# Mutating a minibinder against a Bilophila HPt domain

The target is an HPt domain-containing protein from Bilophila, and the sequence used here may be just one domain of it.

Target: MSDRETQPGSIIPGVDWESGVKRLMGNEQLYRKLLAKFAASYGDAAGRIRDALSAGDRQTAHNELHTLKGVTANLSLAPLADLVLAAEQAVKYDDTEHENECIDAMSRELDAVIKALSKL

The starting design, a 93-residue minibinder: SDFVDKEELNELAVKLVDKFEKVVGDEKVVDLVFRVFELASQDPEAAKKVKKLVKKYLKIIEPADDDEEKKKLFNKFKDELNELFKKAKKKRQ

The site is mostly helical. It offers nonpolar side chains (L24, L30, L34, V71, L75 and, on a loop, M25) alongside charged and polar ones (R23, K33, K37, S41, Y42 and N74). The binder meets it mainly with its first two helices.

Every structure and every effect on binding described here is computed, not measured. Each round mutates the baseline, meaning the best design so far, and mutations always refer to the binder.

## Round 1: V30W + F37I

By the model's reckoning, this variant is a far weaker binder than the baseline. W30 keeps valine's contacts with target V71 and L75 and adds F38, while I37 touches the same residues as F37. Binder D26, however, loses its hydrogen bond to target S41, so the bulky tryptophan may be displacing its neighbours.

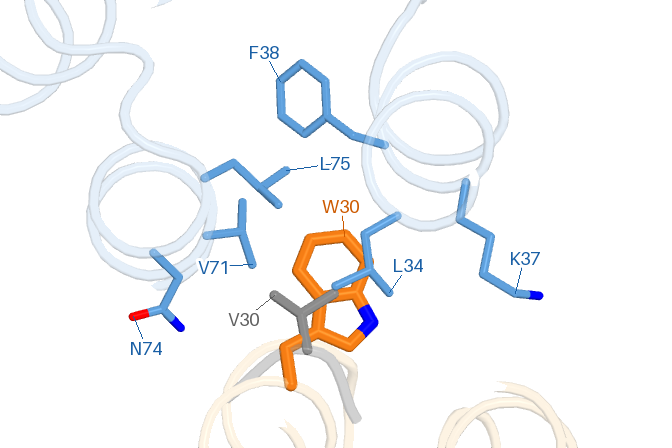
V30W near target F38, V71 and L75, with the old side chain gray, the new one orange and target residues blue. Throughout, dashed lines are the polar contacts of just the one model drawn; some don't hold up in repeat predictions, and the text doesn't count them.

## Round 2: S41Q + D66S

This pair is a predicted improvement, and both mutations join the baseline. Binder S41 only grazed target M25, whereas the longer glutamine packs against it and hydrogen-bonds to the backbone of target R23. Loop position 66 has no steady target contact either way, making Q41 the likelier contributor.

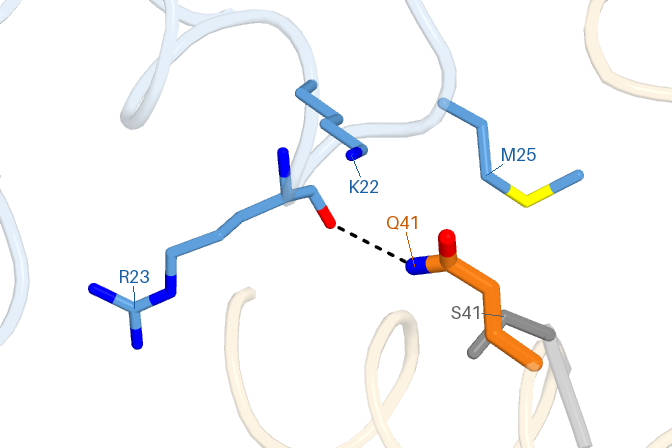
S41Q beside target K22, R23 and M25.

## Round 3: E21L + F34H

After these mutations, predicted affinity is far lower. Binder E21 had formed a salt bridge with target K37, and F34 had nestled among target R23, L24, L34, N74 and L75. The variant cannot be placed reliably, so its contacts are unknown. Removing a charge pair while putting polar histidine among leucines plausibly costs too much.

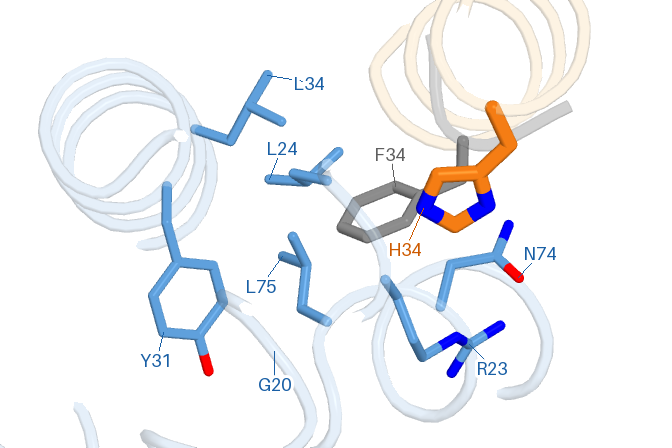
F34H with target R23, L24, L34, N74 and L75.

## Round 4: V4M + A40I

If these mutations are applied, binding is expected to go down. I40 gains a firmer contact with target M25, but M4 gives up the one valine had. Binder D26 also loses a salt bridge to target K37, and the new packing apparently fails to compensate.

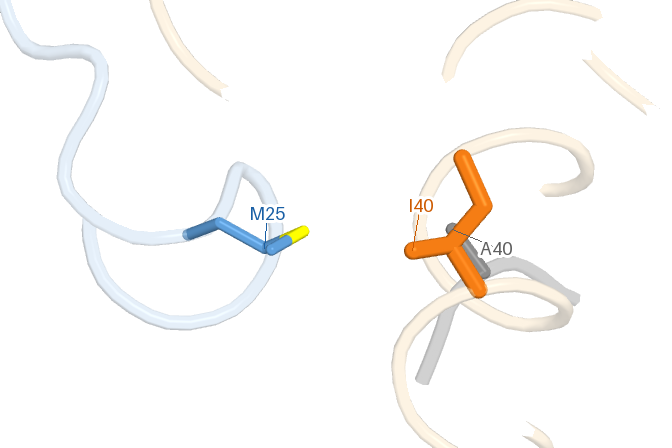
A40I next to target M25.

## Round 5: K6G + F37L

Relative to the baseline, this pair sharply lowers predicted affinity. Binder K6 had rested on target M25 and made a backbone hydrogen bond to N27, but glycine hardly reaches M25. L37 keeps target L24 and M25 but loses L30. Both smaller residues seem to loosen the hold around the target's loop.

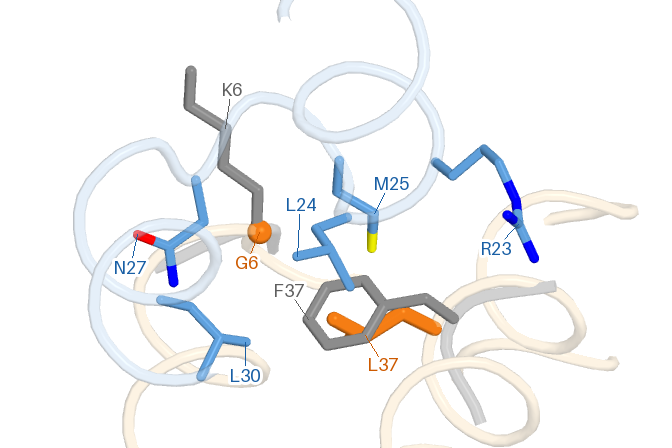
F37L and K6G around target L24, M25, N27 and L30.

## Round 6: V17F + E21D

The model rates this variant a weaker binder. F17 adds target L34 to valine's contacts with K33 and K37, and D21 preserves the salt bridge to target K37. Binder D26 loses its own bridge to that lysine, but the contacts at the mutated positions do not explain the drop.

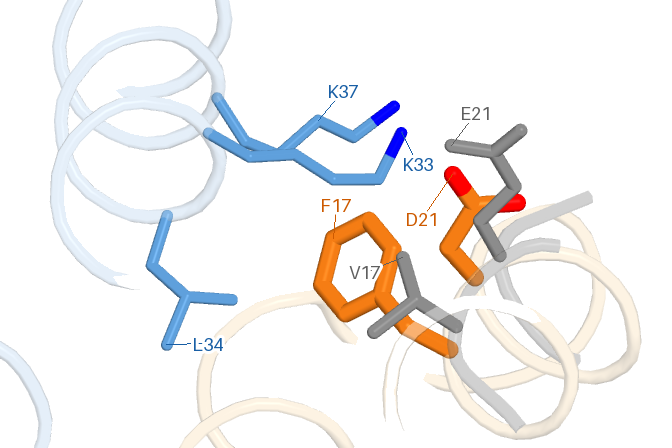
V17F and E21D facing target K33, L34 and K37.

## Round 7: D26I + V30T

The computed result is an improvement, and both mutations are carried forward. Position 26 trades a salt bridge with target K37 and a hydrogen bond with target S41 for packing against K37 and Y42. Isoleucine may suit the lysine's hydrocarbon stem and the tyrosine's ring. T30 keeps target L75 but drops L34 and V71. Neither mutation can be credited alone.

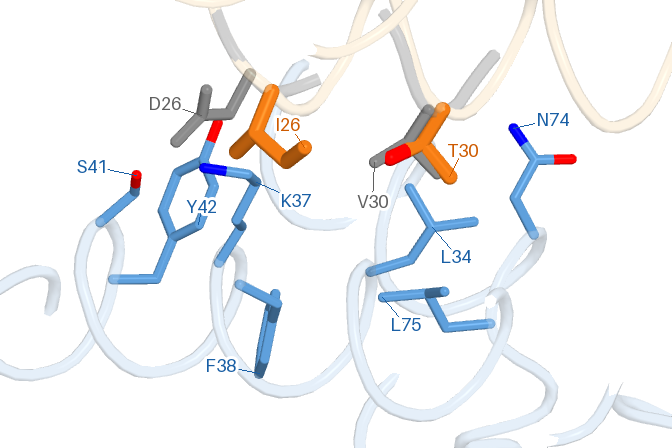
D26I and V30T among target K37, S41, Y42 and L75.

## Round 8: D31A + I60E

Predicted affinity is about the same after this pair, so the baseline stands. A31 cannot make aspartate's hydrogen bond to target N74, which suggests that bond is dispensable. Position 60, on the binder's third helix, has no lasting target contact before or after.

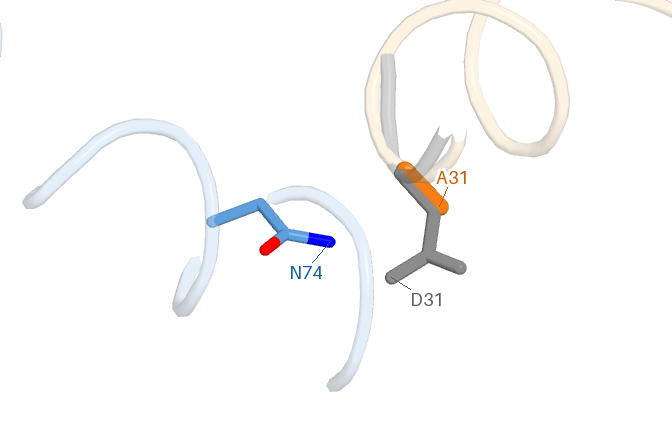
D31A beside target N74.

## Round 9: E21K + F37V

With these mutations, binding is expected to fall steeply. K21 puts a positive charge beside target K37, replacing a salt bridge with likely repulsion. The small V37 still touches target L24 and M25 but no longer reaches L30. Either change could be responsible.

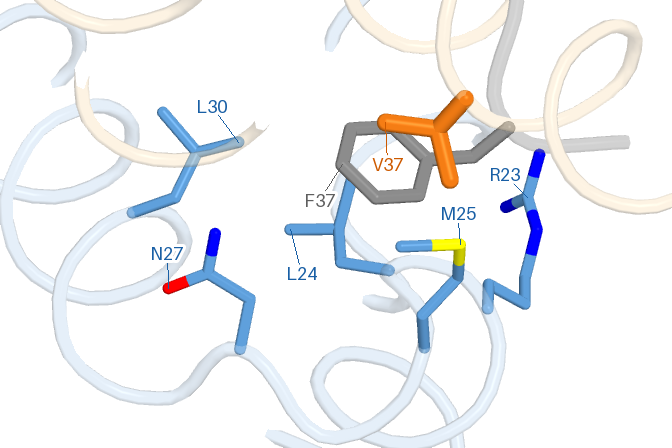
F37V with target L24, M25 and L30.

## Round 10: D2L + D31S

This pair keeps modelled affinity near baseline and is not adopted. L2 lies against target M25 as aspartate did. S31 only brushes target N74, another sign that the hydrogen bond there matters little.

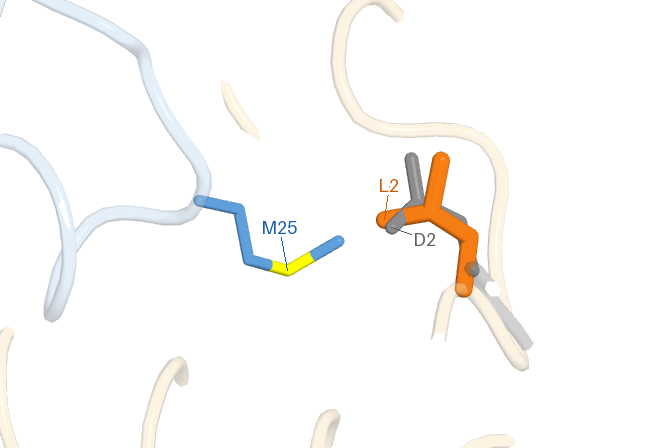
D2L next to target M25.

## Round 11: N10Q + E27D

In the model, this variant binds about as well as the baseline, which stays. Both swaps change length while preserving chemistry. Q10 still meets target N27, and D27 still meets target T67 and V71.

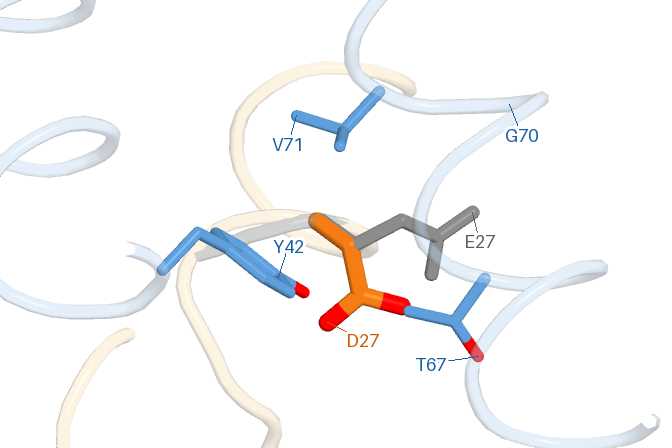
E27D near target Y42, T67 and V71.

## Round 12: E27D + F34Y

The prediction here is essentially no change, and neither mutation is kept. D27 again holds its contacts. Y34 retains target R23, L24 and N74, loses L75 and gains a hydrogen bond to the backbone of G20. Keeping a six-membered aromatic ring may be what makes the swap tolerable.

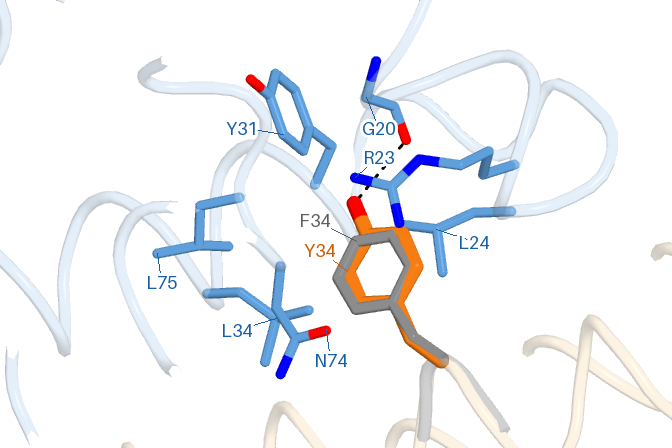
F34Y among target G20, R23, L24, N74 and L75.

## Round 13: K6Q + I26D

After this pair, computed affinity is lower. Q6 still touches target M25 and hydrogen-bonds to its backbone instead of to N27. The restored D26 contacts target K37, S41 and Y42 without its earlier salt bridge or hydrogen bond. That fits a preference for isoleucine over aspartate, though Q6 may share the blame.

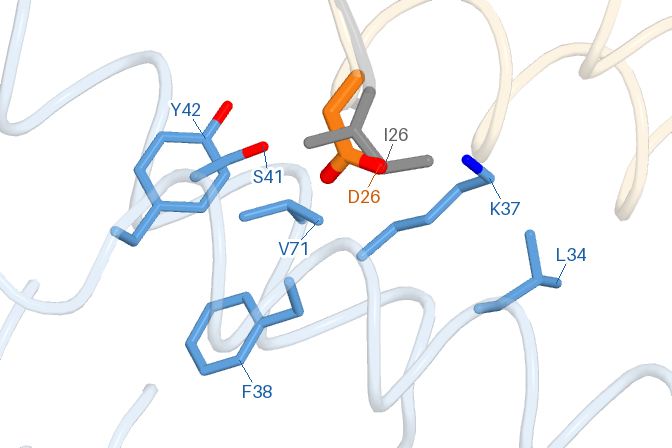
I26D facing target K37, S41 and Y42.

## Round 14: F34I + F37I

If both rings become isoleucine, predicted binding goes down. I34 loses target L24 and L75, and I37 loses target L30. Isoleucine is hydrophobic too, but it seems to lack the reach to cover these leucines.

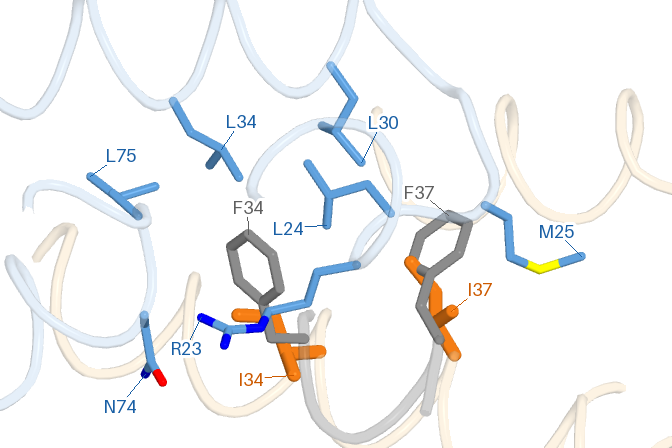
F34I and F37I against target L24, M25, L30 and L75.

## Round 15: A13V + I26W

Compared with the baseline, this pair greatly lowers modelled affinity. W26 keeps target K37 and Y42, adds F38 and V71, and hydrogen-bonds to S41. Meanwhile V13 almost loses alanine's contact with target L30, and binder V17 comes off target K33 and K37. The added bulk may be prying the binder's first helix away.

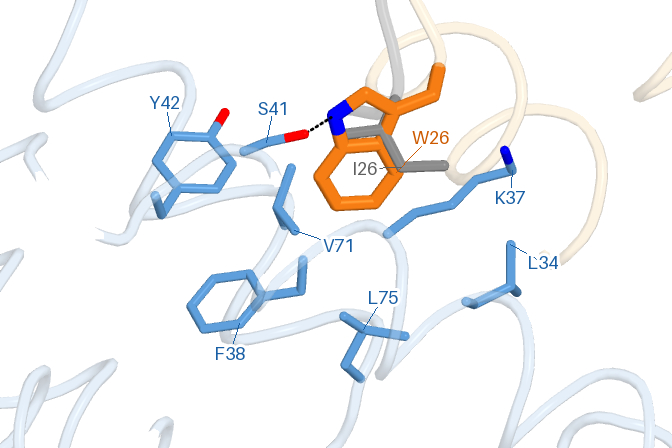
I26W among target K37, F38, S41, Y42 and V71.

## Round 16: E21L + Q41A

The model judges this variant a weaker binder, and it docks differently. L21 has no steady contact in place of the salt bridge to target K37. A41 sits against target T67 and G70, whereas glutamine held R23 and M25. The two polar side chains may have helped set the binder's orientation.

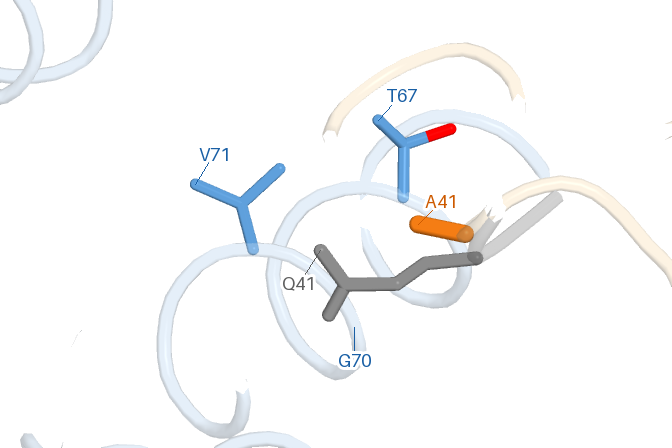
Q41A near target T67, G70 and V71, with the old binder laid onto the new pose.

## Round 17: L9M + V14W

This pair comes out roughly level in predicted binding and is not retained. M9, like leucine, only skims target M25. W14 keeps target K33 and adds Q29, so there appears to be room for a large side chain but little reward.

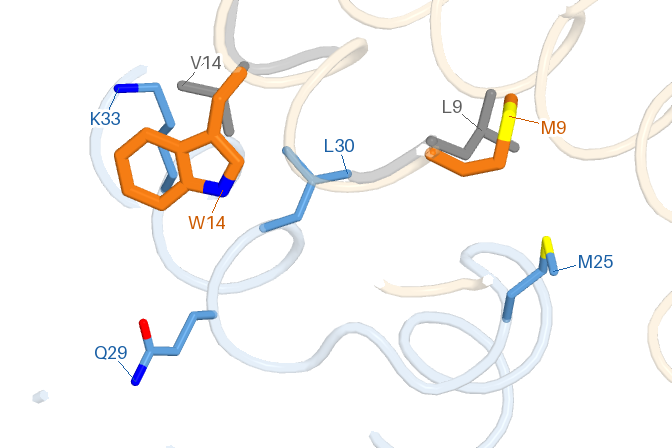
V14W and L9M with target M25, Q29 and K33.

## The final design

The best design comes from round 7 and carries D26I + V30T + S41Q + D66S. It is predicted to bind better than the starting design, and its interface is modelled with confidence.

Final sequence: SDFVDKEELNELAVKLVDKFEKVVGIEKVTDLVFRVFELAQQDPEAAKKVKKLVKKYLKIIEPADSDEEKKKLFNKFKDELNELFKKAKKKRQ

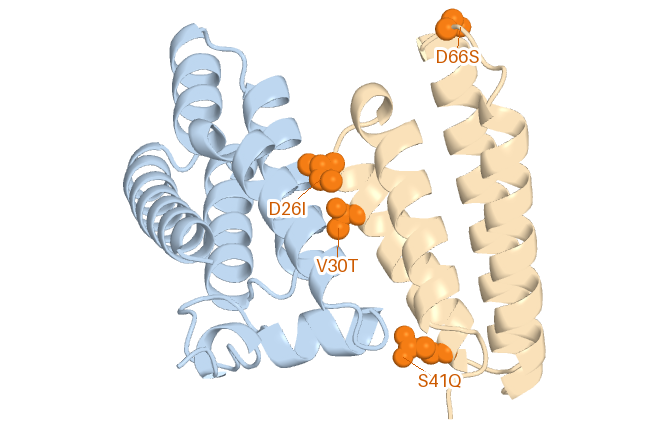
The final complex, with the target pale blue, the binder pale orange and side chains that differ from the start as orange spheres.

## What this target wants from a binder

Because mutations came in pairs, preferences at single positions are inferences. The predictions favor two aromatic rings on the binder's second helix: phenylalanine or tyrosine at 34, against target R23, L24 and N74, and phenylalanine at 37, across target L24, M25 and L30. They also favor glutamine at 41 to reach the backbone of target R23, and isoleucine at 26, against target K37 and Y42, together with threonine at 30.

On the first helix, they favor keeping E21 paired with target K37. Binder D18 similarly pairs with target K33, though it was never varied, and binder K6 seems worth keeping against the target's M25 loop. Binder positions 2, 9, 10, 14, 27 and 31 tolerate the substitutions tried.

The predictions argue against replacing the rings at binder 34 and 37 with smaller side chains, removing or reversing the charge at 21, and placing tryptophan at 26 or 30. Both of those tryptophans touch more of the target, yet both variants are predicted to bind far more weakly.